Biochemist: The target is a carboxypeptidase regulatory-like domain-containing protein from a Planctomycetota bacterium.

Target sequence: MTASRFPAALLVGLVAFAGCNARTGSISGTVTVDGVPIGNGSVTIVGAQGTPASASIVAGEYRVEKVPIGPARIAVRSLPPPSMMAPPPKPGSGDGPATVPPTFEPLPDRYLTPEQSGLSLEVVAGEQQHDITVTAK

Starting minibinder: GNDEDDEDYYEAWFDRMERLMEKFFDKYEKARAEFAANGGEPSESHYDAMRQYMQTFMQMQRNFREARAEYRAQQ

Computed backbone of the complex, before any changes:
């Protein structure tokens, strides 16, 4: 009867998995809905390890850092800008005419999760540009 | 003032904000329901979506309540 005692010792030694940190990439680019920049929102990138990395969309641009290299999927959310959520000016407080508040439509539900969005990329080490295009339908 | 256009403007803003808050509460509820229906380990993307929609809804709700209270105090 042969006892295989090597695996147990190797498993203890492999607790040094901390030394196996995956290389990462940084992804930046634009986000548009039907060709129009998303002014406020978020991008979430989820790689094979399942840990999400997120960044805000500001003026149609985003940058997500420290994403593990390899295949990844993307979720995108459009959010109301802070100016849309601000209370209206008090009557008589008086800087210029009150504007009609902008309307806002969230993106279709499929973009909420990386698994349903249809958006993906291959993350490489270092800096990478990736523009995200979504549709309102 | 005596400007009916100002009252129409504020009432339109309140109506739009109520509709927007309902849209984001719906998004939150849908994300939460999908999370609960998965049965096993939660998806990180579902948790992230729930958090973002809840935070957005709460900010809108605070702003709406503050504006409505100020508007009513001026009536």
């Amino acid at each position: 009867m042969t006892a295989s005692r090597f695996p147990a010792a190797l498993l203890v030694g492999l607790v040094a998995f901390a030394g196996c940190n995956a290389r990462t990439g940084s992804i930046s680019g634009t986000v548009t809905v039907d060709g129009v920049p998303i002014g406020n929102g978020s991008v979430t990138i989820v790689g094979a390890q399942g840990t999400p990395a997120s960044a805000s969309i500001v003026a149609g641009e985003y940058r997500v850092e420290k994403v593990p290299i390899g295949p990844a999927r993307i979720a995108v959310r459009s959010l109301p800008p802070p100016s849309m959520m601000a209370p209206p000016p008090k009557p008589g407080s008086g800087d210029g005419p009150a504007t009609v508040p902008p309307t806002f439509e969230p993106l279709p539900d499929r973009y909420l999760t990386p698994e349903q969005s249809g958006l993906s990329l291959e993350v490489v080490a270092g800096e990478q540009q990736h523009d995200i295009t979504v549709t309102a339908k | 003032g005596n400007d009916e256009d100002d009252e129409d403007y504020y009432e339109a803003w309140f109506d739009r904000m109520e509709r927007l808050m309902e849209k984001f509460f719906d998004k939150y509820e849908k994300a939460r329901a999908e999370f609960a229906a998965n049965g096993g380990e939660p998806s990180e993307s579902h948790y992230d979506a729930m958090r973002q929609y809840m935070q957005t809804f709460m900010q809108m709700q605070r702003n709406f309540r503050e504006a409505r209270a100020e508007y009513r105090a001026q009536q």

Structural biologist: All structures and binding outcomes here are computed, not measured.

Biochemist: The first mutant changes Leu20 to Ser and Lys23 to Tyr in the binder's first helix. What happens?

Structural biologist: Predicted affinity decreases, and no reliable pose emerges. Leu20 originally rests against the target's Pro80, Met84 and Phe104, while Lys23 forms a salt bridge with its Glu105. Small, polar serine probably covers that greasy patch poorly, though either replacement could be responsible.

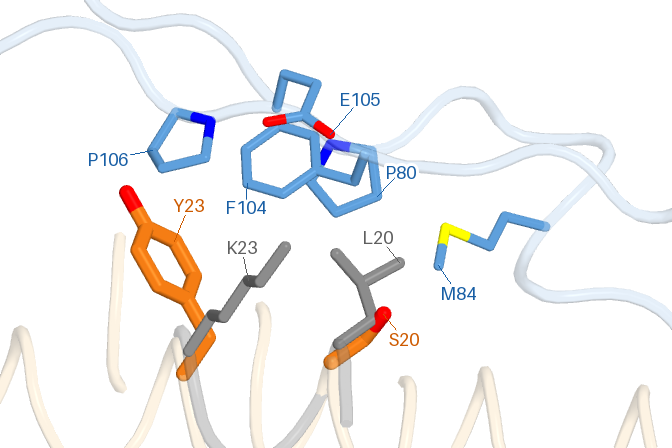
Leu20 to Ser and Lys23 to Tyr near target Pro80, Phe104 and Glu105, with old side chains gray, new ones orange and target residues blue. The close-ups each come from a single predicted structure, whose polar contacts are dashed; the description keeps to bonds found in a majority of the models.

Biochemist: What about Lys23 to Met, with Glu44 to Leu and Ser45 to Tyr in the loop between the helices?

Structural biologist: Predicted affinity holds steady. Met23 gives up the salt bridge but lies against the target's Phe104 and Pro106, and Leu44 keeps the contact with target Pro52. Tyr45 preserves serine's hydrogen bond to target Glu115 and adds packing. These may offset one another.

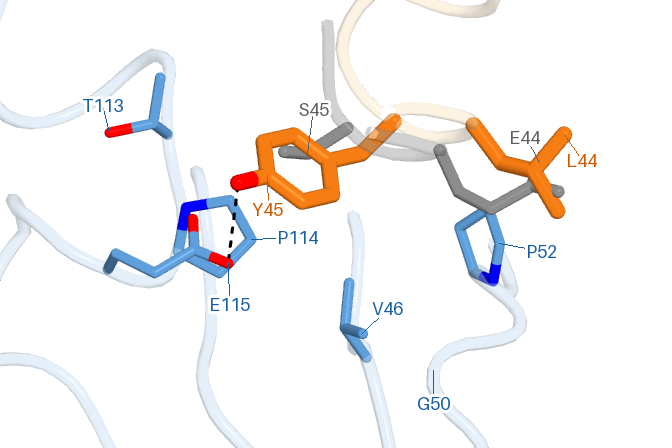
Glu44 to Leu and Ser45 to Tyr beside target Pro52, Pro114 and Glu115.

Biochemist: And Trp13 to Tyr, in the first helix?

Structural biologist: That is expected to reduce affinity. Tryptophan spans the target's Ala86, Pro87, Pro88 and Pro101, and prolines pack well against aromatic faces. A smaller ring may cover less in this setting, but the mutant's placement is too uncertain to tell.

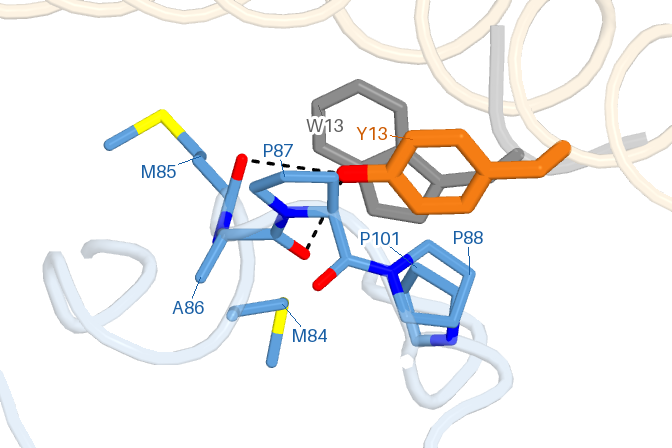
Trp13 to Tyr among target Pro87, Pro88 and Pro101.

Biochemist: Take Lys27 to Trp in the first helix, with Gln52 to Ser and Thr56 to Val in the second.

Structural biologist: Predicted affinity decreases, with no dependable pose. In the baseline, Lys27 pairs with the target's Asp109, Gln52 hydrogen-bonds to its Ser42, and Thr56 touches its Pro80. Tryptophan has no charge and serine little reach, so lost polar contacts are a plausible cause.

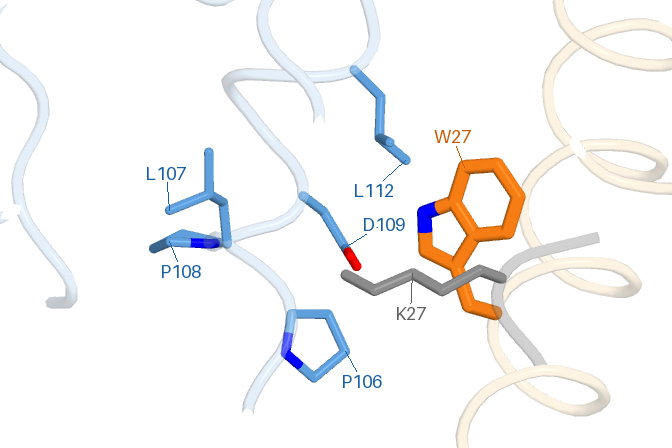
Lys27 to Trp, overlaid on the baseline pose, near target Pro106 and Asp109.

Biochemist: Suppose Lys23 to Met comes with Ser45 to Asp.

Structural biologist: The pair is expected to reduce affinity, and the binder cannot be placed with confidence. Met23 is tolerated in the earlier combination, so suspicion falls on Asp45, which would put a negative charge beside the target's Glu115.

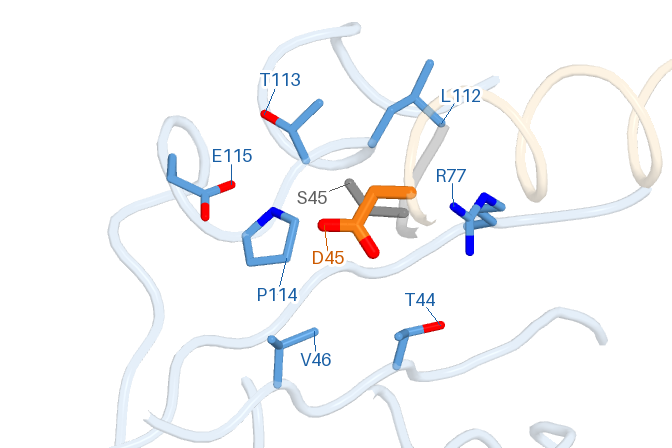
Ser45 to Asp near target Thr113, Pro114 and Glu115.

Biochemist: Early in the first helix, how do Tyr9 to Gln and Tyr10 to Trp fare?

Structural biologist: Predicted affinity is essentially unchanged. Both tyrosines pack along the target's proline-rich loop and hydrogen-bond to its backbone. Gln9 only grazes target Pro97, but Trp10 lies against Pro91 and Pro97 there, perhaps compensating.

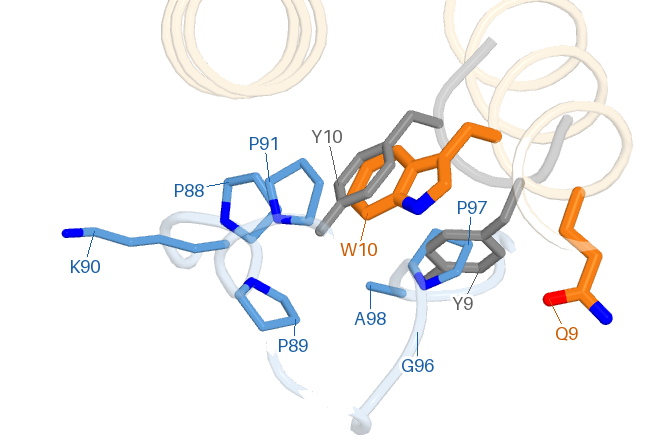
Tyr9 to Gln and Tyr10 to Trp along target Pro88, Pro91 and Pro97.

Biochemist: What if Trp13 to Tyr is paired with Lys23 to Ile?

Structural biologist: Predicted affinity stays level with the baseline. Tyr13 loses target Pro101 but keeps Ala86 through Pro88 and hydrogen-bonds to the backbone of target Met85. Ile23 retains only the packing on target Pro106. The contacts do not explain why this does better than Tyr13 alone.

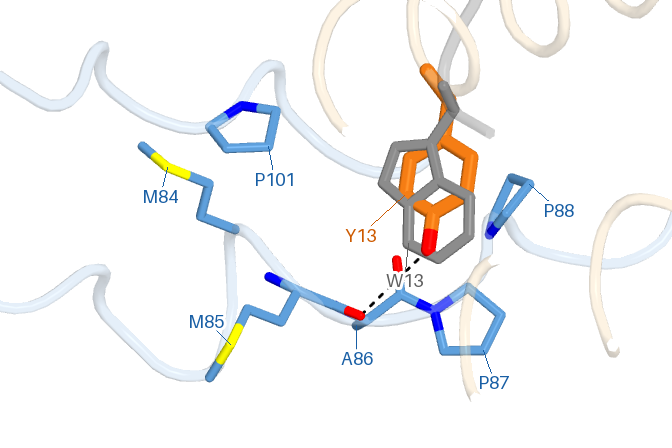
Trp13 to Tyr beside target Met85, Ala86, Pro87 and Pro88.

Biochemist: And Ser45 to Ala by itself?

Structural biologist: Predicted affinity decreases, and the pose is unresolved. Alanine lacks the hydroxyl that bonds to the target's Glu115. A hydroxyl may matter here, since tyrosine has one and is tolerated, whereas aspartate has none.

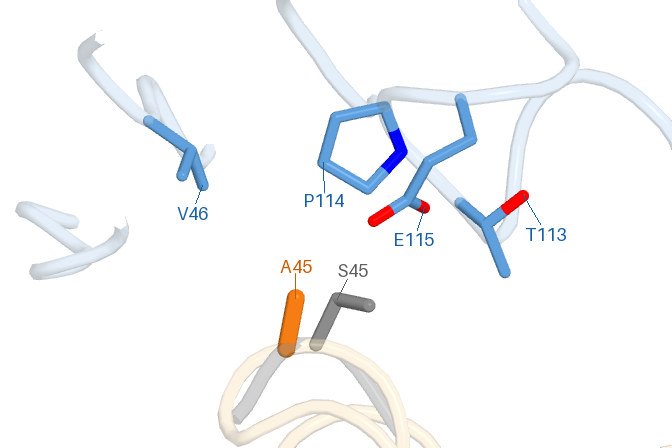
Ser45 to Ala next to target Pro114 and Glu115.

Biochemist: How about Trp13 to Tyr with Phe24 to Ile and, in the second helix, Gln59 to Thr?

Structural biologist: Together they are expected to enhance affinity, and they become the baseline. Tyr13 sits against the target's Pro88 and Pro101. Ile24 keeps target Pro80 and Phe104 but releases Leu79, which the binder's Tyr53 picks up, and Pro106. Thr59 reaches target Met85, where glutamine has no stable contact. Since Tyr13 alone is unfavorable, the gain presumably depends on one or both companions.

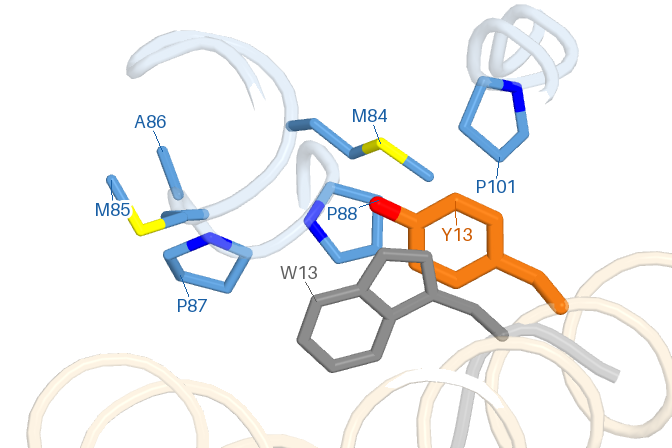
Trp13 to Tyr with target Met85, Pro88 and Pro101.

Biochemist: Late in the second helix, what does Glu70 to Asp do?

Structural biologist: It leaves predicted affinity about the same. The shorter acid loses the salt bridge to the target's Lys90, suggesting that this pairing contributes little. Glu70 stays.

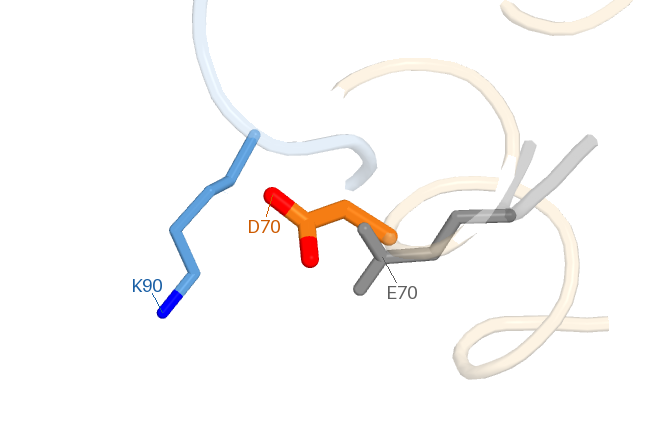
Glu70 to Asp near target Lys90.

Biochemist: Consider Leu20 to Ile and Ala31 to Thr in the first helix, plus Tyr71 to Asp in the second.

Structural biologist: Predicted affinity decreases sharply, and the binder adopts a different pose. Ile20 keeps the target's Phe104 but loses Pro80 and Met84, and Asp71 loses tyrosine's contact with target Pro91. Thr31 packs more closely against target Leu112. Isoleucine's branching near the backbone may fit poorly, but its effect is not isolated.

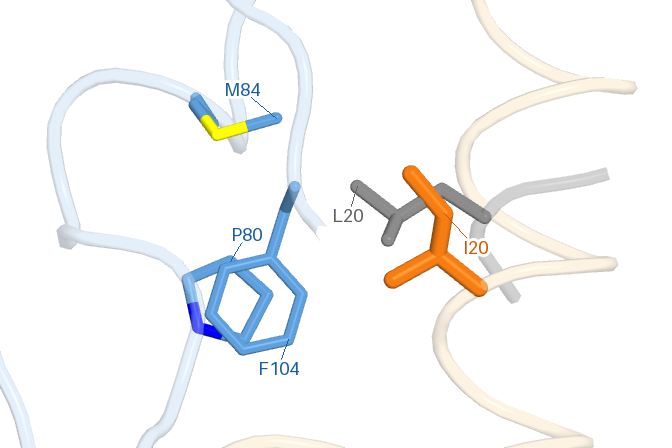
Leu20 to Ile facing target Pro80, Met84 and Phe104.

Biochemist: And Leu20 to Met alone?

Structural biologist: There is no appreciable change in predicted affinity. Methionine holds the target's Met84 and Phe104 and trades Pro80 for Thr103, while the binder's Met60 takes up target Pro80. A flexible hydrophobic chain seems an adequate substitute, though Leu20 remains.

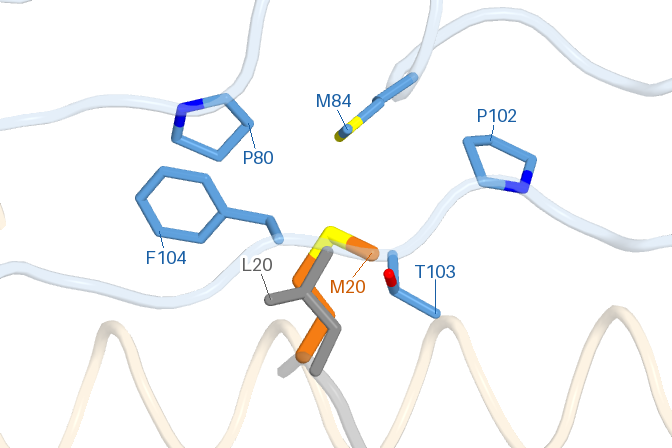
Leu20 to Met among target Pro80, Met84, Thr103 and Phe104.

Biochemist: What comes of Phe14 to Tyr and Ile24 to Arg in the first helix, with Tyr53 to Phe in the second?

Structural biologist: They are expected to reduce affinity greatly, leaving no trustworthy pose. In the baseline, Phe14 touches the target's Pro88, and Tyr53 lies against its Arg77, Leu79 and Leu112. The aromatic replacements only add or remove a hydroxyl. Arg24 is the likelier cause, bringing charge to the nonpolar site on target Pro80 and Phe104.

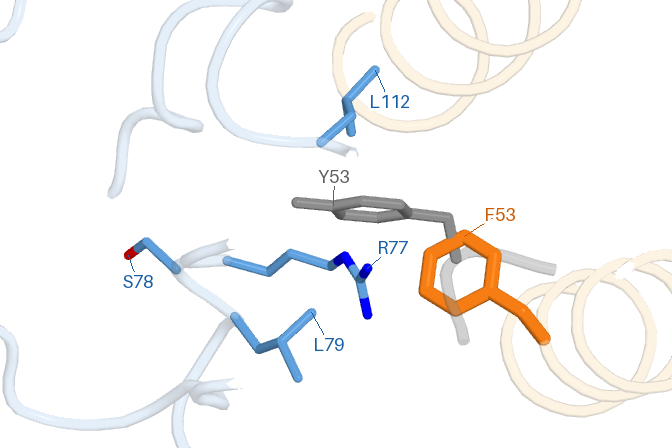
Tyr53 to Phe, overlaid on the baseline pose, beside target Arg77, Leu79 and Leu112.

Biochemist: Next is Asp6 to Glu, near the binder's N-terminus, with Gln52 to Glu.

Structural biologist: Predicted affinity increases, and both are carried forward. Where Asp6 makes no lasting contact, the longer Glu6 reaches the target's Pro91 and the backbone of Gly92. Glu52 keeps the contacts with target Ser42 and Leu79 and turns a hydrogen bond with Arg77 into a salt bridge. Either could supply the gain.

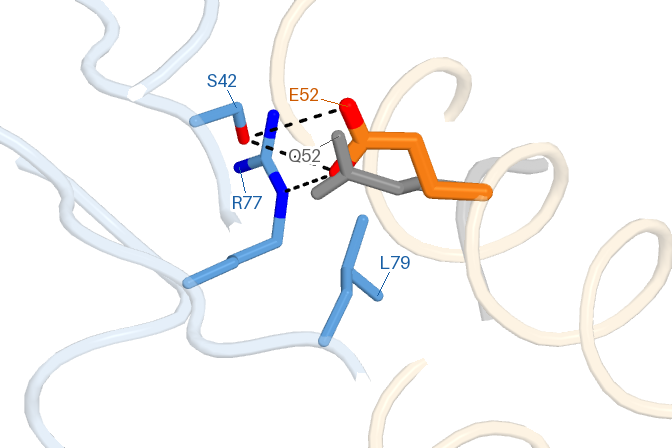
Gln52 to Glu with target Ser42, Arg77 and Leu79.

Biochemist: What about Met17 to Leu, midway along the first helix?

Structural biologist: This is expected to enhance affinity, so Leu17 joins the baseline. Methionine only brushes the target's Met84, whereas leucine packs against Met85, perhaps offering a firmer hydrophobic seat. The binder's Glu6 and Tyr10 also engage target Lys90.

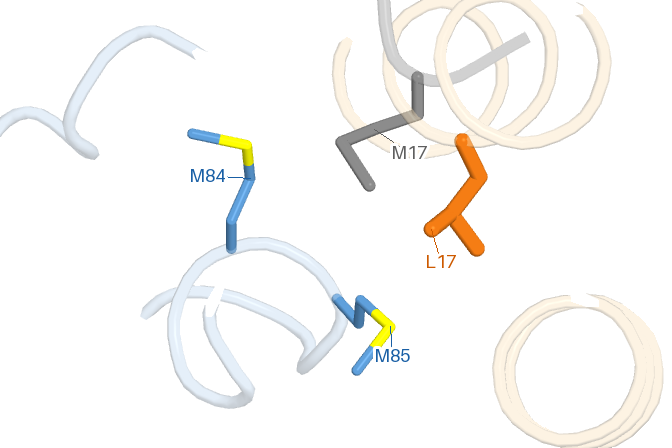
Met17 to Leu beside target Met84 and Met85.

Biochemist: And Asp48 to Met, early in the second helix?

Structural biologist: Predicted affinity hardly moves. Aspartate only skims the target's Pro52, Ser54 and Arg77, and methionine settles against Pro52 with no evident benefit. Asp48 is kept.

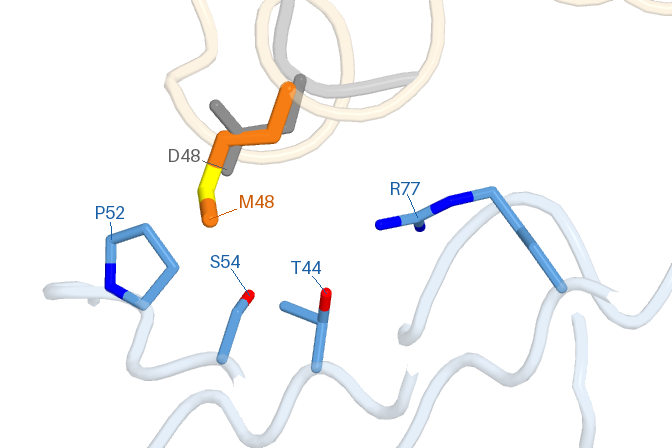
Asp48 to Met near target Pro52, Ser54 and Arg77.

Biochemist: In the connecting loop, what does Glu44 to Asp do?

Structural biologist: Predicted affinity increases, making this the baseline. The shorter residue actually has less contact with the target's Pro52, so the benefit may be indirect. The binder's His46 gains packing on target Leu112 and a hydrogen bond to Thr113, and its Asp48 bonds to target Ser54, although its Tyr53 leaves target Leu112.

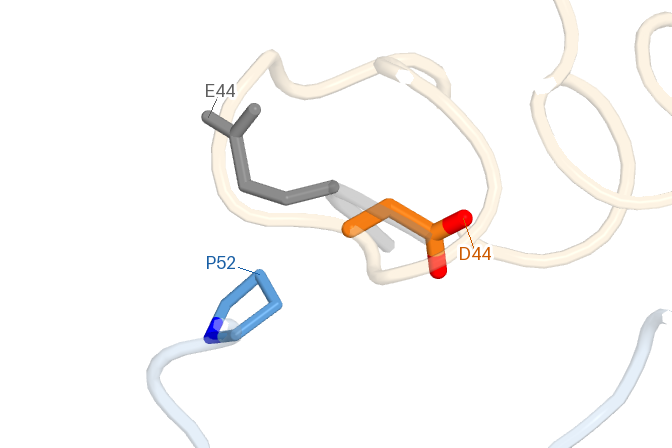
Glu44 to Asp next to target Pro52.

Biochemist: How does Lys30 to Val fare, late in the first helix?

Structural biologist: Predicted affinity is much the same. Valine gives up the salt bridge to the target's Asp109 but still touches it and adds Leu112, apparently an even trade. Lys30 remains.

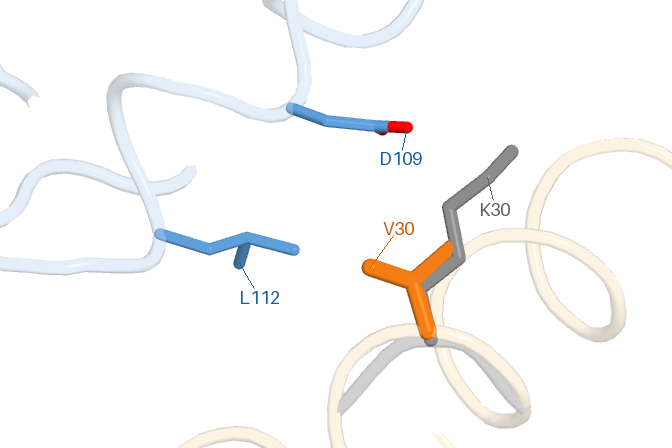
Lys30 to Val beside target Asp109 and Leu112.

Biochemist: And Glu6 to Asp, Tyr9 to Ile and Tyr10 to Trp together?

Structural biologist: They are expected to reduce affinity. All three baseline residues contact the target's Lys90, and none of the replacements does. Asp6 touches target Pro91, Trp10 meets Pro87, and Ile9 keeps Pro88 without tyrosine's hydrogen bond to its backbone. Trp10 is tolerated earlier, so the collective loss around target Lys90 seems a likelier cause than tryptophan itself.

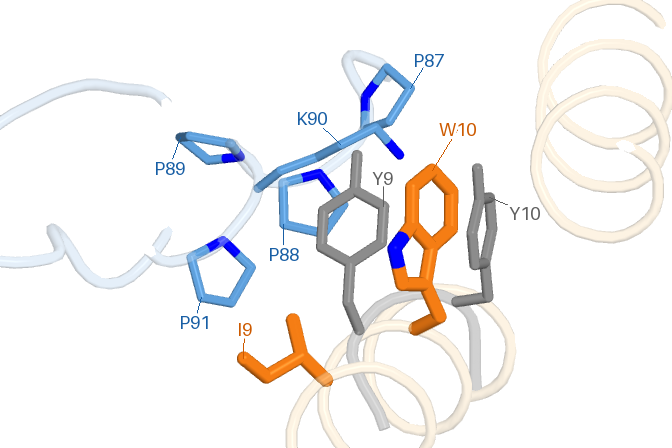
Glu6 to Asp's companions, Tyr9 to Ile and Tyr10 to Trp, along target Pro87 through Pro91.

Biochemist: Which design is best overall?

Structural biologist: The baseline carrying Glu6, Tyr13, Leu17, Ile24, Asp44, Glu52 and Thr59. Its predicted affinity is far above that of the start, and its interface is confidently modelled.

Final sequence: GNDEDEEDYYEAYFDRLERLMEKIFDKYEKARAEFAANGGEPSDSHYDAMREYMQTFMTMQRNFREARAEYRAQQ

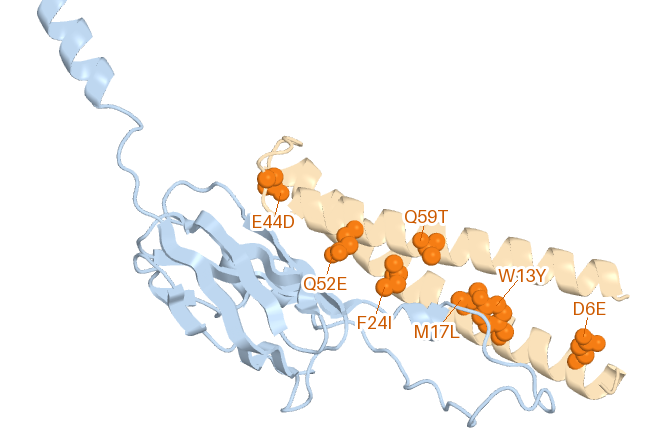
The final complex, with the target pale blue, the binder pale orange and side chains that differ from the start as orange spheres.

Biochemist: What does this target want from a binder?

Structural biologist: The predictions favor a hydrophobic center, with binder Leu17 and Met60 on the target's Met85, and Leu20 and Ile24 on its Pro80 and Phe104. Methionine also serves at position 20. Binder tyrosines at 9, 10 and 13 line the proline-rich loop, offering rings for packing and hydroxyls for hydrogen bonds, though Tyr13 depends on its companions.

Around that center they favor complementary charges: binder Glu52 at target Arg77, Glu6 at target Lys90, and Lys27 at target Asp109. The salt bridges from binder positions 23, 30 and 70 look more dispensable. The connecting loop does best with Asp44 and appears to need a hydroxyl at 45, even though the final model lacks that residue's bond to target Glu115.

They disfavor alanine at binder position 45. On the weaker evidence of combined replacements, they also argue against aspartate there, serine or isoleucine at 20, arginine at 24, and stripping away the contacts around the target's Lys90.